# Designing a minibinder for the NirD subunit of siroheme decarboxylase

An exposed β-strand poses a twofold chemical problem. Its backbone needs hydrogen-bond partners in the proper register, while the greasy and charged side chains around it need a complementary surface. Here that strand belongs to the NirD subunit of siroheme decarboxylase from Pseudomonas aeruginosa, and its partner is an 86-residue minibinder.

Target sequence: MDDLSRRLLARYQKGLPICAEPYRRMAETLGCSEAEVLERLRRLEADGALSRVGPVLRHQRAGASTLAALAVPEERLQRVAERISQYAEVNHNYQREHRYNLWFVLTAGDRAQLDRVLAEIAADTGLQPLDLPMQEAYCIDLAFPLEASR

Starting binder: GSSRLELIIYSNKEGDMVFMVNIDDDDDEVEAEVVIPVYDIIESPEDIENMSFSDEVLEKLQEYFSEEQIEQLREFIKEFLRKYLQ

This is the structural model for those sequences.
């Protein structure tokens, strides 16, 4: 076990820093790269010296996104879902058993484009979308799996 | 066994808030999506410390994550709620 691995265990065996980029903060504290931290943590977990690693939080995103929903009469649901999927800004759609039964994510370069698309959808479907703008997004790498070595 | 997800927070001025959990497989393709409306996990800001996932959400998360991983996600969501719902 090299010196970096010993220092990682000594400082972080009780848990990682609770912050947006814990591996970057660890790398800064230890005077190394984030890649070196991650590589050592994976090795320590594989060797059984570290049973878990906390989440990696990344919240920087470009562009704008919103989660929208429609309350669609059941007889129209499939046709409206197909129509929504034709918009270039729609990346996902899915259905739920709920008053708002068709949900979809819109992405675009800015909020003004999203507003125009929502207005077009409202005119096209005759249904007023519920609009929930994206506030933050995080890429989270949860702790390494803890299942036993095989 | 997935260890990676994207957590996205959507909200509006009317107080609607949704957490979307996109679960990636080994190829970084979205394997599953879990939608968590805030109303399904708390009724008011005073209830943040007692927040729990519904049985439906738990069953979905358990397909991909251990109990320890789910607890890490739960604690992160609580921290977010404390920040934005005070």
């Amino acid at each position: 076990m090299d010196d970096l691995s010993r220092r990682l265990l000594a400082r972080y065996q009780k848990g990682l820093p609770i912050c947006a980029e814990p591996y970057r903060r660890m790398a800064e504290t230890l005077g190394c790269s984030e890649a070196e931290v991650l590589e050592r943590l994976r090795r320590l977990e594989a060797d059984g010296a570290l049973s878990r690693v906390g989440p990696v939080l990344r919240h920087q995103r470009a562009g704008a996104s919103t989660l929208a929903a429609l309350a669609v009469p059941e007889e129209r649901l499939q046709r409206v879902a197909e129509r929504i999927s034709q918009y270039a800004e729609v990346n996902h759609n899915y259905q739920r058993e709920h008053r708002y039964n068709l949900w979809f994510v819109l992405t675009a370069g800015d909020r003004a484009q999203l507003d125009r698309v929502l207005a077009e959808i409202a005119a096209d479907t005759g249904l007023q979308p519920l609009d929930l703008p994206m506030q933050e997004a995080y890429c989270i790498d949860l702790a390494f799996p803890l299942e036993a070595s095989r | 066994g997935s260890s990676r997800l994207e957590l996205i927070i959507y909200s509006n001025k009317e107080g609607d808030m949704v957490f979307m959990v996109n679960i990636d497989d080994d190829d970084d393709e979205v394997e599953a999506e879990v939608v968590i409306p805030v109303y399904d996990i708390i009724e008011s800001p005073e209830d943040i410390e007692n927040m729990s996932f519904s049985d439906e959400v738990l069953e979905k998360l358990q397909e991909y994550f251990s109990e320890e991983q789910i607890e890490q996600l739960r604690e992160f969501i609580k921290e977010f709620l404390r920040k934005y719902l005070q």

All structures and outcomes here are computed, with each effect judged by comparing predicted interfaces rather than by measurement.

In the starting model, the binder's first strand and adjoining loop pair with the target backbone from D131 to L142. Its second and third strands cover target L67, Y94 and W103, and its second helix meets target Y138, I140 and L142. Each step makes one or two replacements in the parent sequence, meaning the best binder so far.

1. What's the likely effect of D16I with V18L? Likely no real change in binding. On the binder's second strand, I16 keeps the aspartate's contact with target L132 and adds target L130, while L18 stays against target W103 and L132 but leaves L67. The hydrophobic gain and loss may offset each other, and the parent sequence stays.

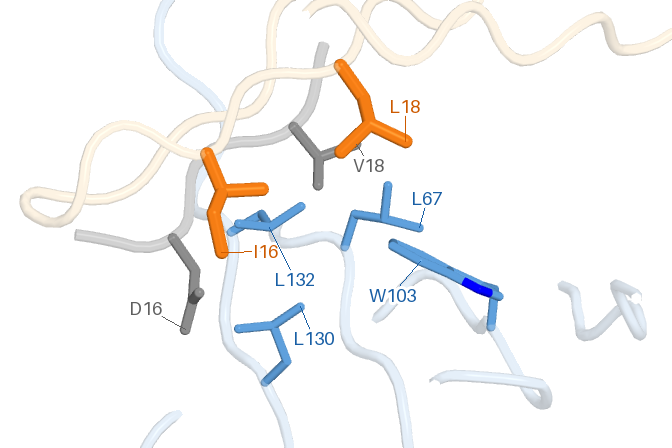
D16I and V18L beside target L67, W103, L130 and L132, with old side chains gray, new ones orange and target residues blue. In every panel, a dashed line is a polar contact in that particular model; a bond that most other predictions lack is treated as absent in the text.

2. Is Y10F with S11H bad news for binding? Yes, the prediction is weaker. Both sit in the first strand, where F10 retains the tyrosine's packing and H11 retains the serine's backbone hydrogen bonds. Farther away, binder S3 loses its backbone bond to target L142, and binder R4 its salt bridge to target D141. Neither replacement can be blamed alone, and both are dropped.

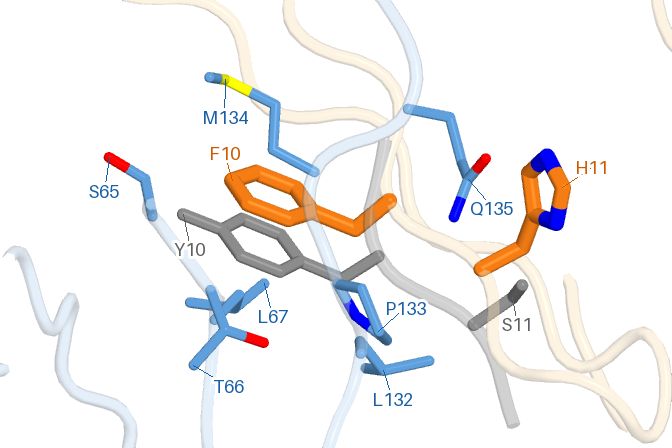
Y10F and S11H with target T66, L67 and L132 through Q135.

3. Is binding impaired by Y10G? Yes, it is predicted to be severely impaired. The binder's tyrosine lies against target T66, L67, L132 and M134, a patch that glycine can hardly reach. Losing the ring probably leaves this surface poorly covered, and glycine may also loosen the strand. Y10 stays.

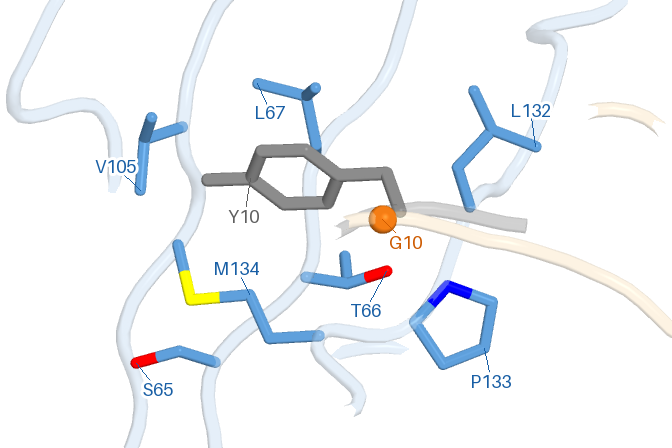
Y10G with target T66, L67, L132 and M134.

4. Does Q72A weaken or strengthen binding? It probably weakens it, according to the prediction. Glutamine and alanine at this second-helix position both only graze target L142, so local contacts explain little. Elsewhere, binder R4 loses its salt bridge to target D141 and approaches the like-charged target R58, which may contribute. The replacement is set aside.

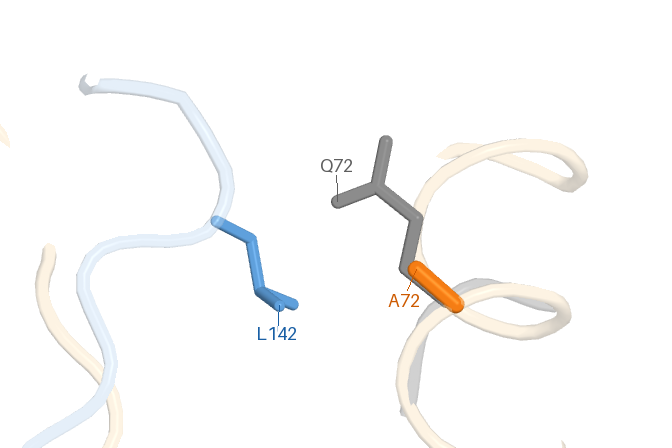
Q72A near target L142, with the old binder laid onto the new pose.

5. What consequence does S11G with Y84F have for binding? Predicted binding becomes far weaker. Binder S11 had made backbone hydrogen bonds with target P133 and Q135, while Y84, in the binder's second helix, had no lasting target contact. The variant cannot be placed reliably on the target. A floppier strand is a plausible cause, but the replacements are not separated, and neither is kept.

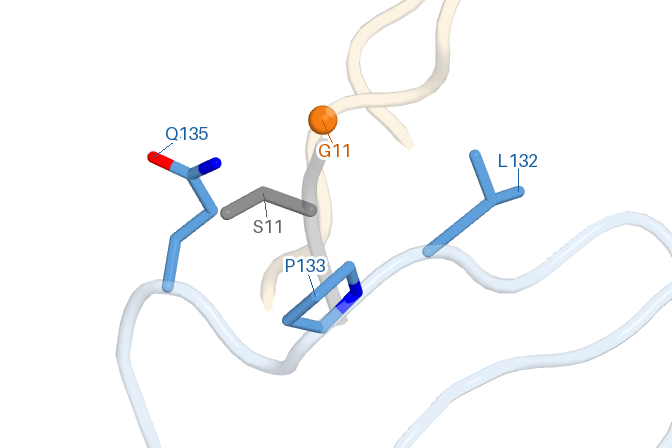
S11G with target L132, P133 and Q135.

6. Does the F76Y variant show enhanced affinity over the parent sequence? No, its predicted affinity is greatly diminished. F76 reaches from the binder's second helix to target Y138 and I140, and with tyrosine there the model finds no convincing arrangement. The added hydroxyl may be hard to fit or to bury in this greasy spot. Phenylalanine remains.

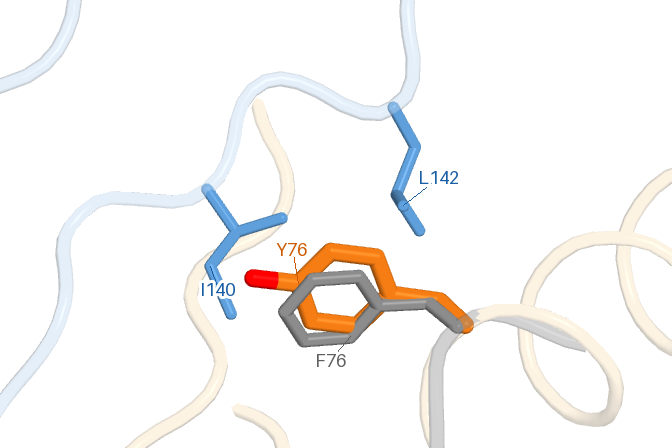
F76Y near target I140 and L142, with the old binder laid onto the new pose.

7. What's the likely effect of S11E with Q69N? Likely a large loss in binding. The pair puts a charge on the binder's pairing strand and shortens a helix side chain that rested on target L142. The resulting complex is too uncertain to show which matters more, and both are discarded.

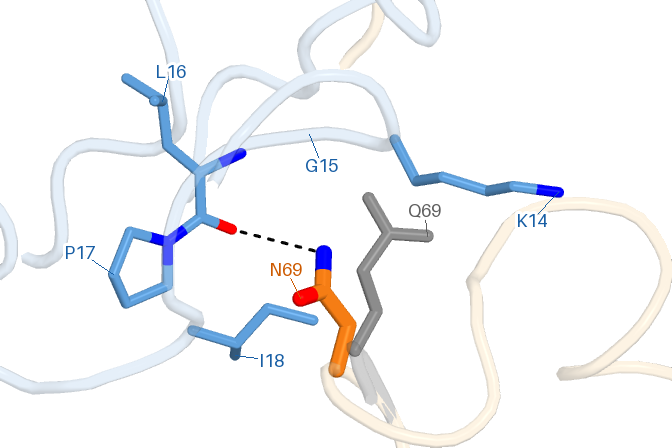
Q69N with target K14 through I18, with the old binder laid onto the new pose.

8. Is V18A bad news for binding? No, it's good news: predicted binding improves. The binder's valine pressed against target L67, W103 and L132, which alanine only brushes. However, binder D16 now reaches target L130, binder V35 gains a backbone hydrogen bond to target R96, and binder P37 meets target W103. Alanine may let its neighbours settle closer, although leucine was tolerated alongside D16I, so size is no strict rule. V18A enters the parent sequence.

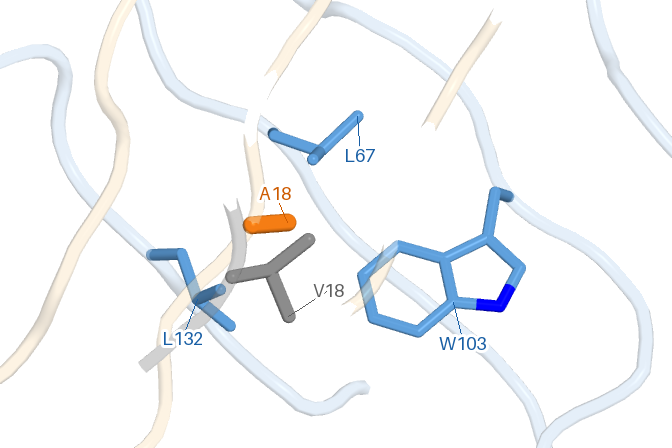
V18A with target L67, W103 and L132.

9. Is binding impaired by E33D? No, it's preserved in the model. On the binder's third strand, aspartate lies against target Y94 and hydrogen bonds to it, just as glutamate does. Either chain length apparently brings the carboxylate within reach. The parent sequence keeps E33.

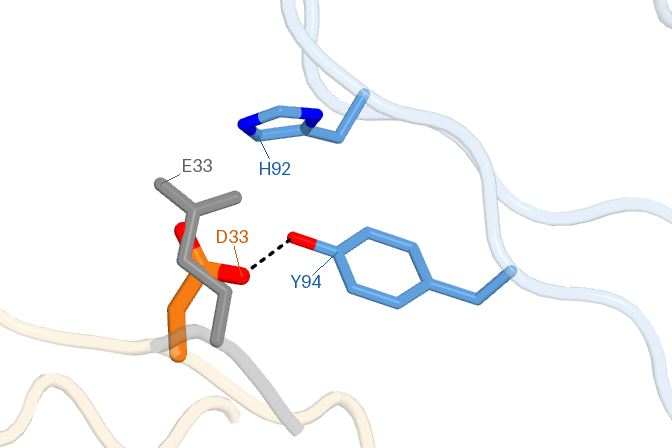
E33D with target H92 and Y94.

10. Does I9V weaken or strengthen binding? Neither; predicted binding is steady. The smaller side chain trades contact with target E136 for Q135 and still touches target Y138. Its backbone bonds to target Q135 and E136 persist, perhaps because both isoleucine and valine are β-branched and suit a strand. The parent sequence is unchanged.

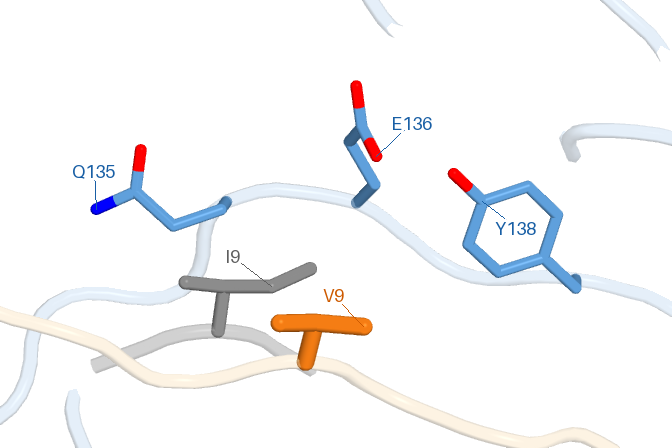
I9V with target Q135, E136 and Y138.

11. What consequence does I9V with V35L have for binding? Predicted binding becomes stronger. Binder V9 keeps its backbone bonds but sheds the isoleucine's packing. On the third strand, where valine leaned only on target Y94, leucine also reaches target L67, R96 and W103. Since I9V alone was neutral, the gain probably comes from the longer leucine covering this largely hydrophobic patch. Both replacements are carried forward.

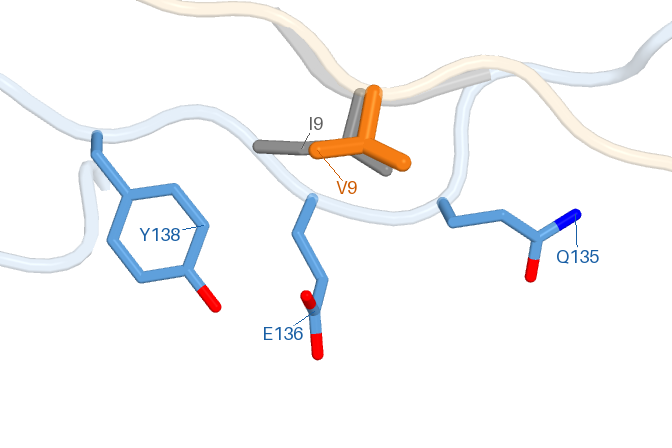
I9V, from the paired replacement, with target Q135, E136 and Y138.

12. Does the E6F variant show enhanced affinity over the parent sequence? No, the expected affinity is comparable. The first-strand glutamate forms salt bridges with target R58 and R61, whereas phenylalanine rests on target P55 and C139. New nonpolar contact seems to make up for the lost charge pairing. E6 is retained.

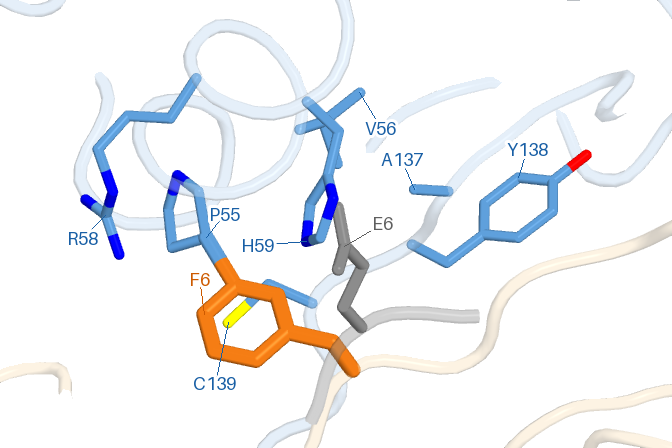
E6F with target P55, R58, A137 and C139.

13. What's the likely effect of S3K with F76S? Likely a slight loss in binding. In the binder's opening loop, lysine gives up the serine's hydrogen bonds to target D141 and L142. In the helix, serine loses the ring's packing against target I18, P55, Y138 and I140. The cost cannot be divided between them, but its modest size suggests that a gap at binder position 76 is easier to bear than tyrosine. Neither is adopted.

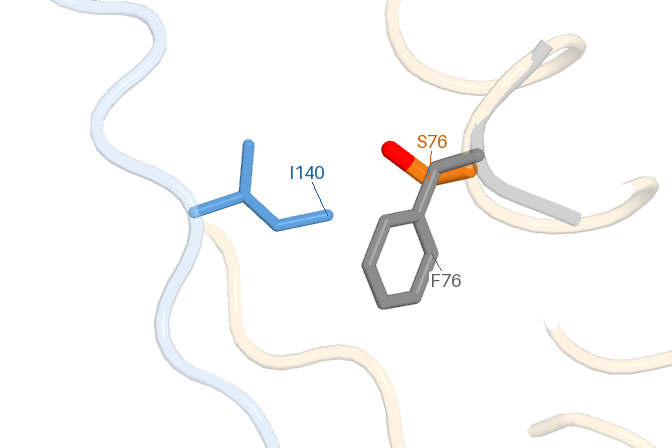
F76S near target I140, with the old binder laid onto the new pose.

14. Is P37Y bad news for binding? Yes, modelled binding falls. The third-strand tyrosine keeps the proline's contact with target W103 and adds target H98. Meanwhile, binder Y39 loses that same histidine and binder L35 leaves target Y94, so the bulky ring may be displacing useful neighbours. Proline stays.

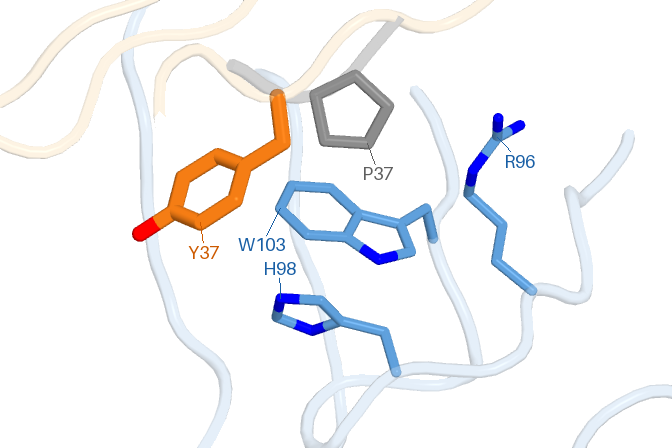
P37Y with target R96, H98 and W103.

15. Is binding impaired by S3R with R4N? Yes, slightly, in the prediction. Binder R3 keeps the backbone bond to target L142 but lacks the serine's hydrogen bond to target D141. Binder N4 only skims that aspartate, where arginine had rested against it. A looser fit at this end of the strand could explain the dip, and the pair is left behind.

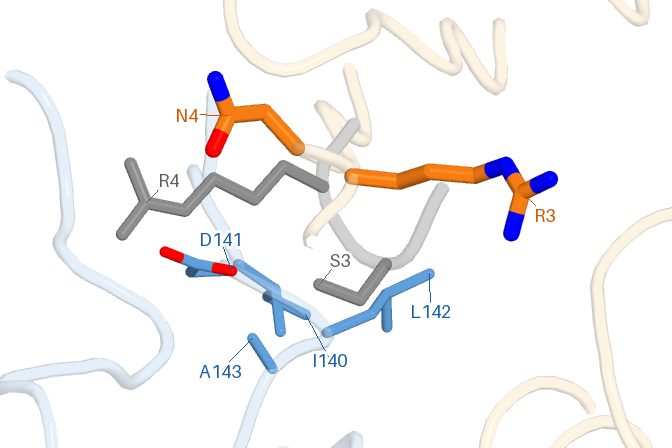
S3R and R4N with target I140, D141, L142 and A143.

16. Does D40E weaken or strengthen binding? It strengthens it in the model. This binder loop residue already forms a salt bridge with target R96. Glutamate keeps the bridge and also lies against the arginine, probably because its extra methylene adds reach and surface. D40E joins the parent sequence.

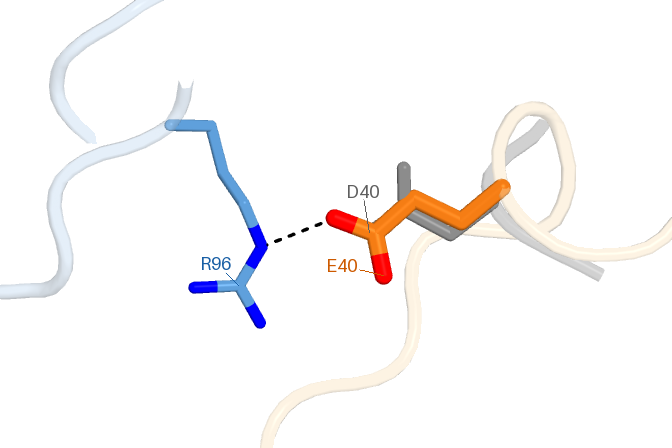
D40E with target R96.

17. What consequence does I36Y have for binding? None to speak of; computed binding is about the same. The third-strand isoleucine scarcely reaches target R96, and tyrosine finds no consistent partner. Some contacts shift elsewhere, but this side chain appears to contribute little to the interface. I36 remains.

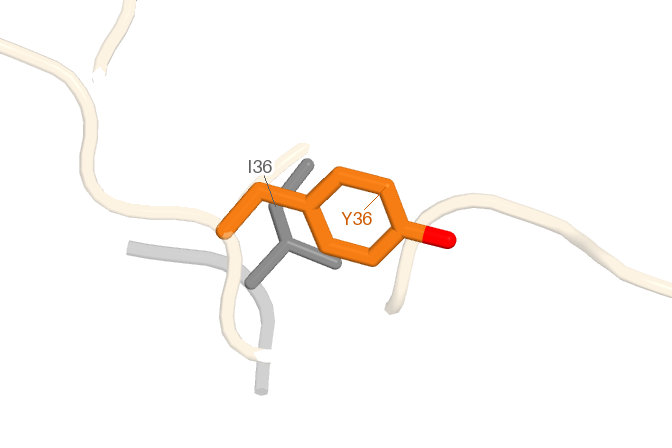
I36Y, with no target residue close enough to be drawn.

18. Does the D28Y variant show enhanced affinity over the parent sequence? No, predicted affinity is comparable. In a binder loop where aspartate had no stable contact, tyrosine hydrogen bonds to target S51 and leans on target R52. Binder E6, however, loses its salt bridge to target R58, which may cancel the benefit. The replacement is not kept.

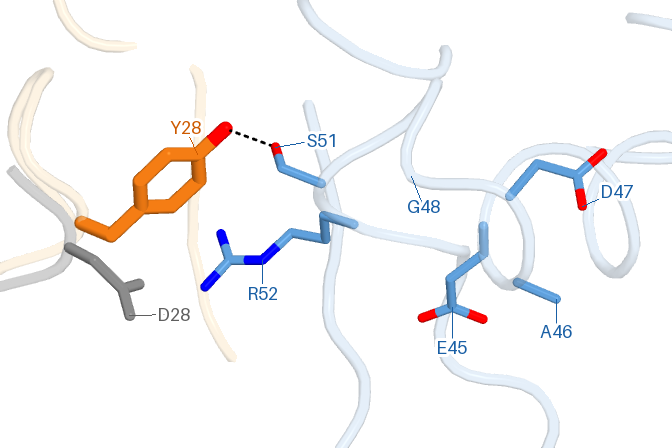
D28Y with target E45 through G48, S51 and R52.

The best design overall carries I9V, V18A, V35L and D40E. It has a confidently modelled interface and is predicted to bind far better than the start.

Final binder: GSSRLELIVYSNKEGDMAFMVNIDDDDDEVEAEVLIPVYEIIESPEDIENMSFSDEVLEKLQEYFSEEQIEQLREFIKEFLRKYLQ

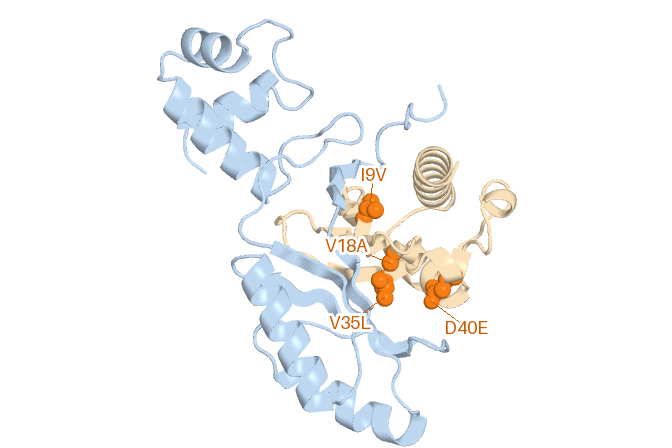
The whole final complex, with the target pale blue, the binder pale orange and side chains that differ from the start as orange spheres.

The predictions favor a binder built around backbone pairing. Binder positions 3, 5, 7, 9 and 11 hydrogen bond along the target from L142 back to P133, and position 9 accepts isoleucine or valine. Tyrosine at binder position 10 covers target T66, L67, L132 and M134, while phenylalanine at binder position 76 suits the patch around target Y138 and I140.

Over target L67, Y94 and W103, the favored binder combination is a small alanine at 18, a longer leucine at 35 and a compact proline at 37. Nearby, glutamate at binder position 40 offers target R96 both opposite charge and packing. Binder positions 6, 28, 33 and 36 look more permissive, at least for the replacements tried.

The predictions argue most strongly against glycine at binder position 10 and tyrosine at 76, and also against tyrosine at 37 and probably alanine at 72. Serine is the safer choice at binder positions 3 and 11, although each was only replaced alongside another residue. Extra bulk is best avoided where it would gain one contact at the expense of its neighbours.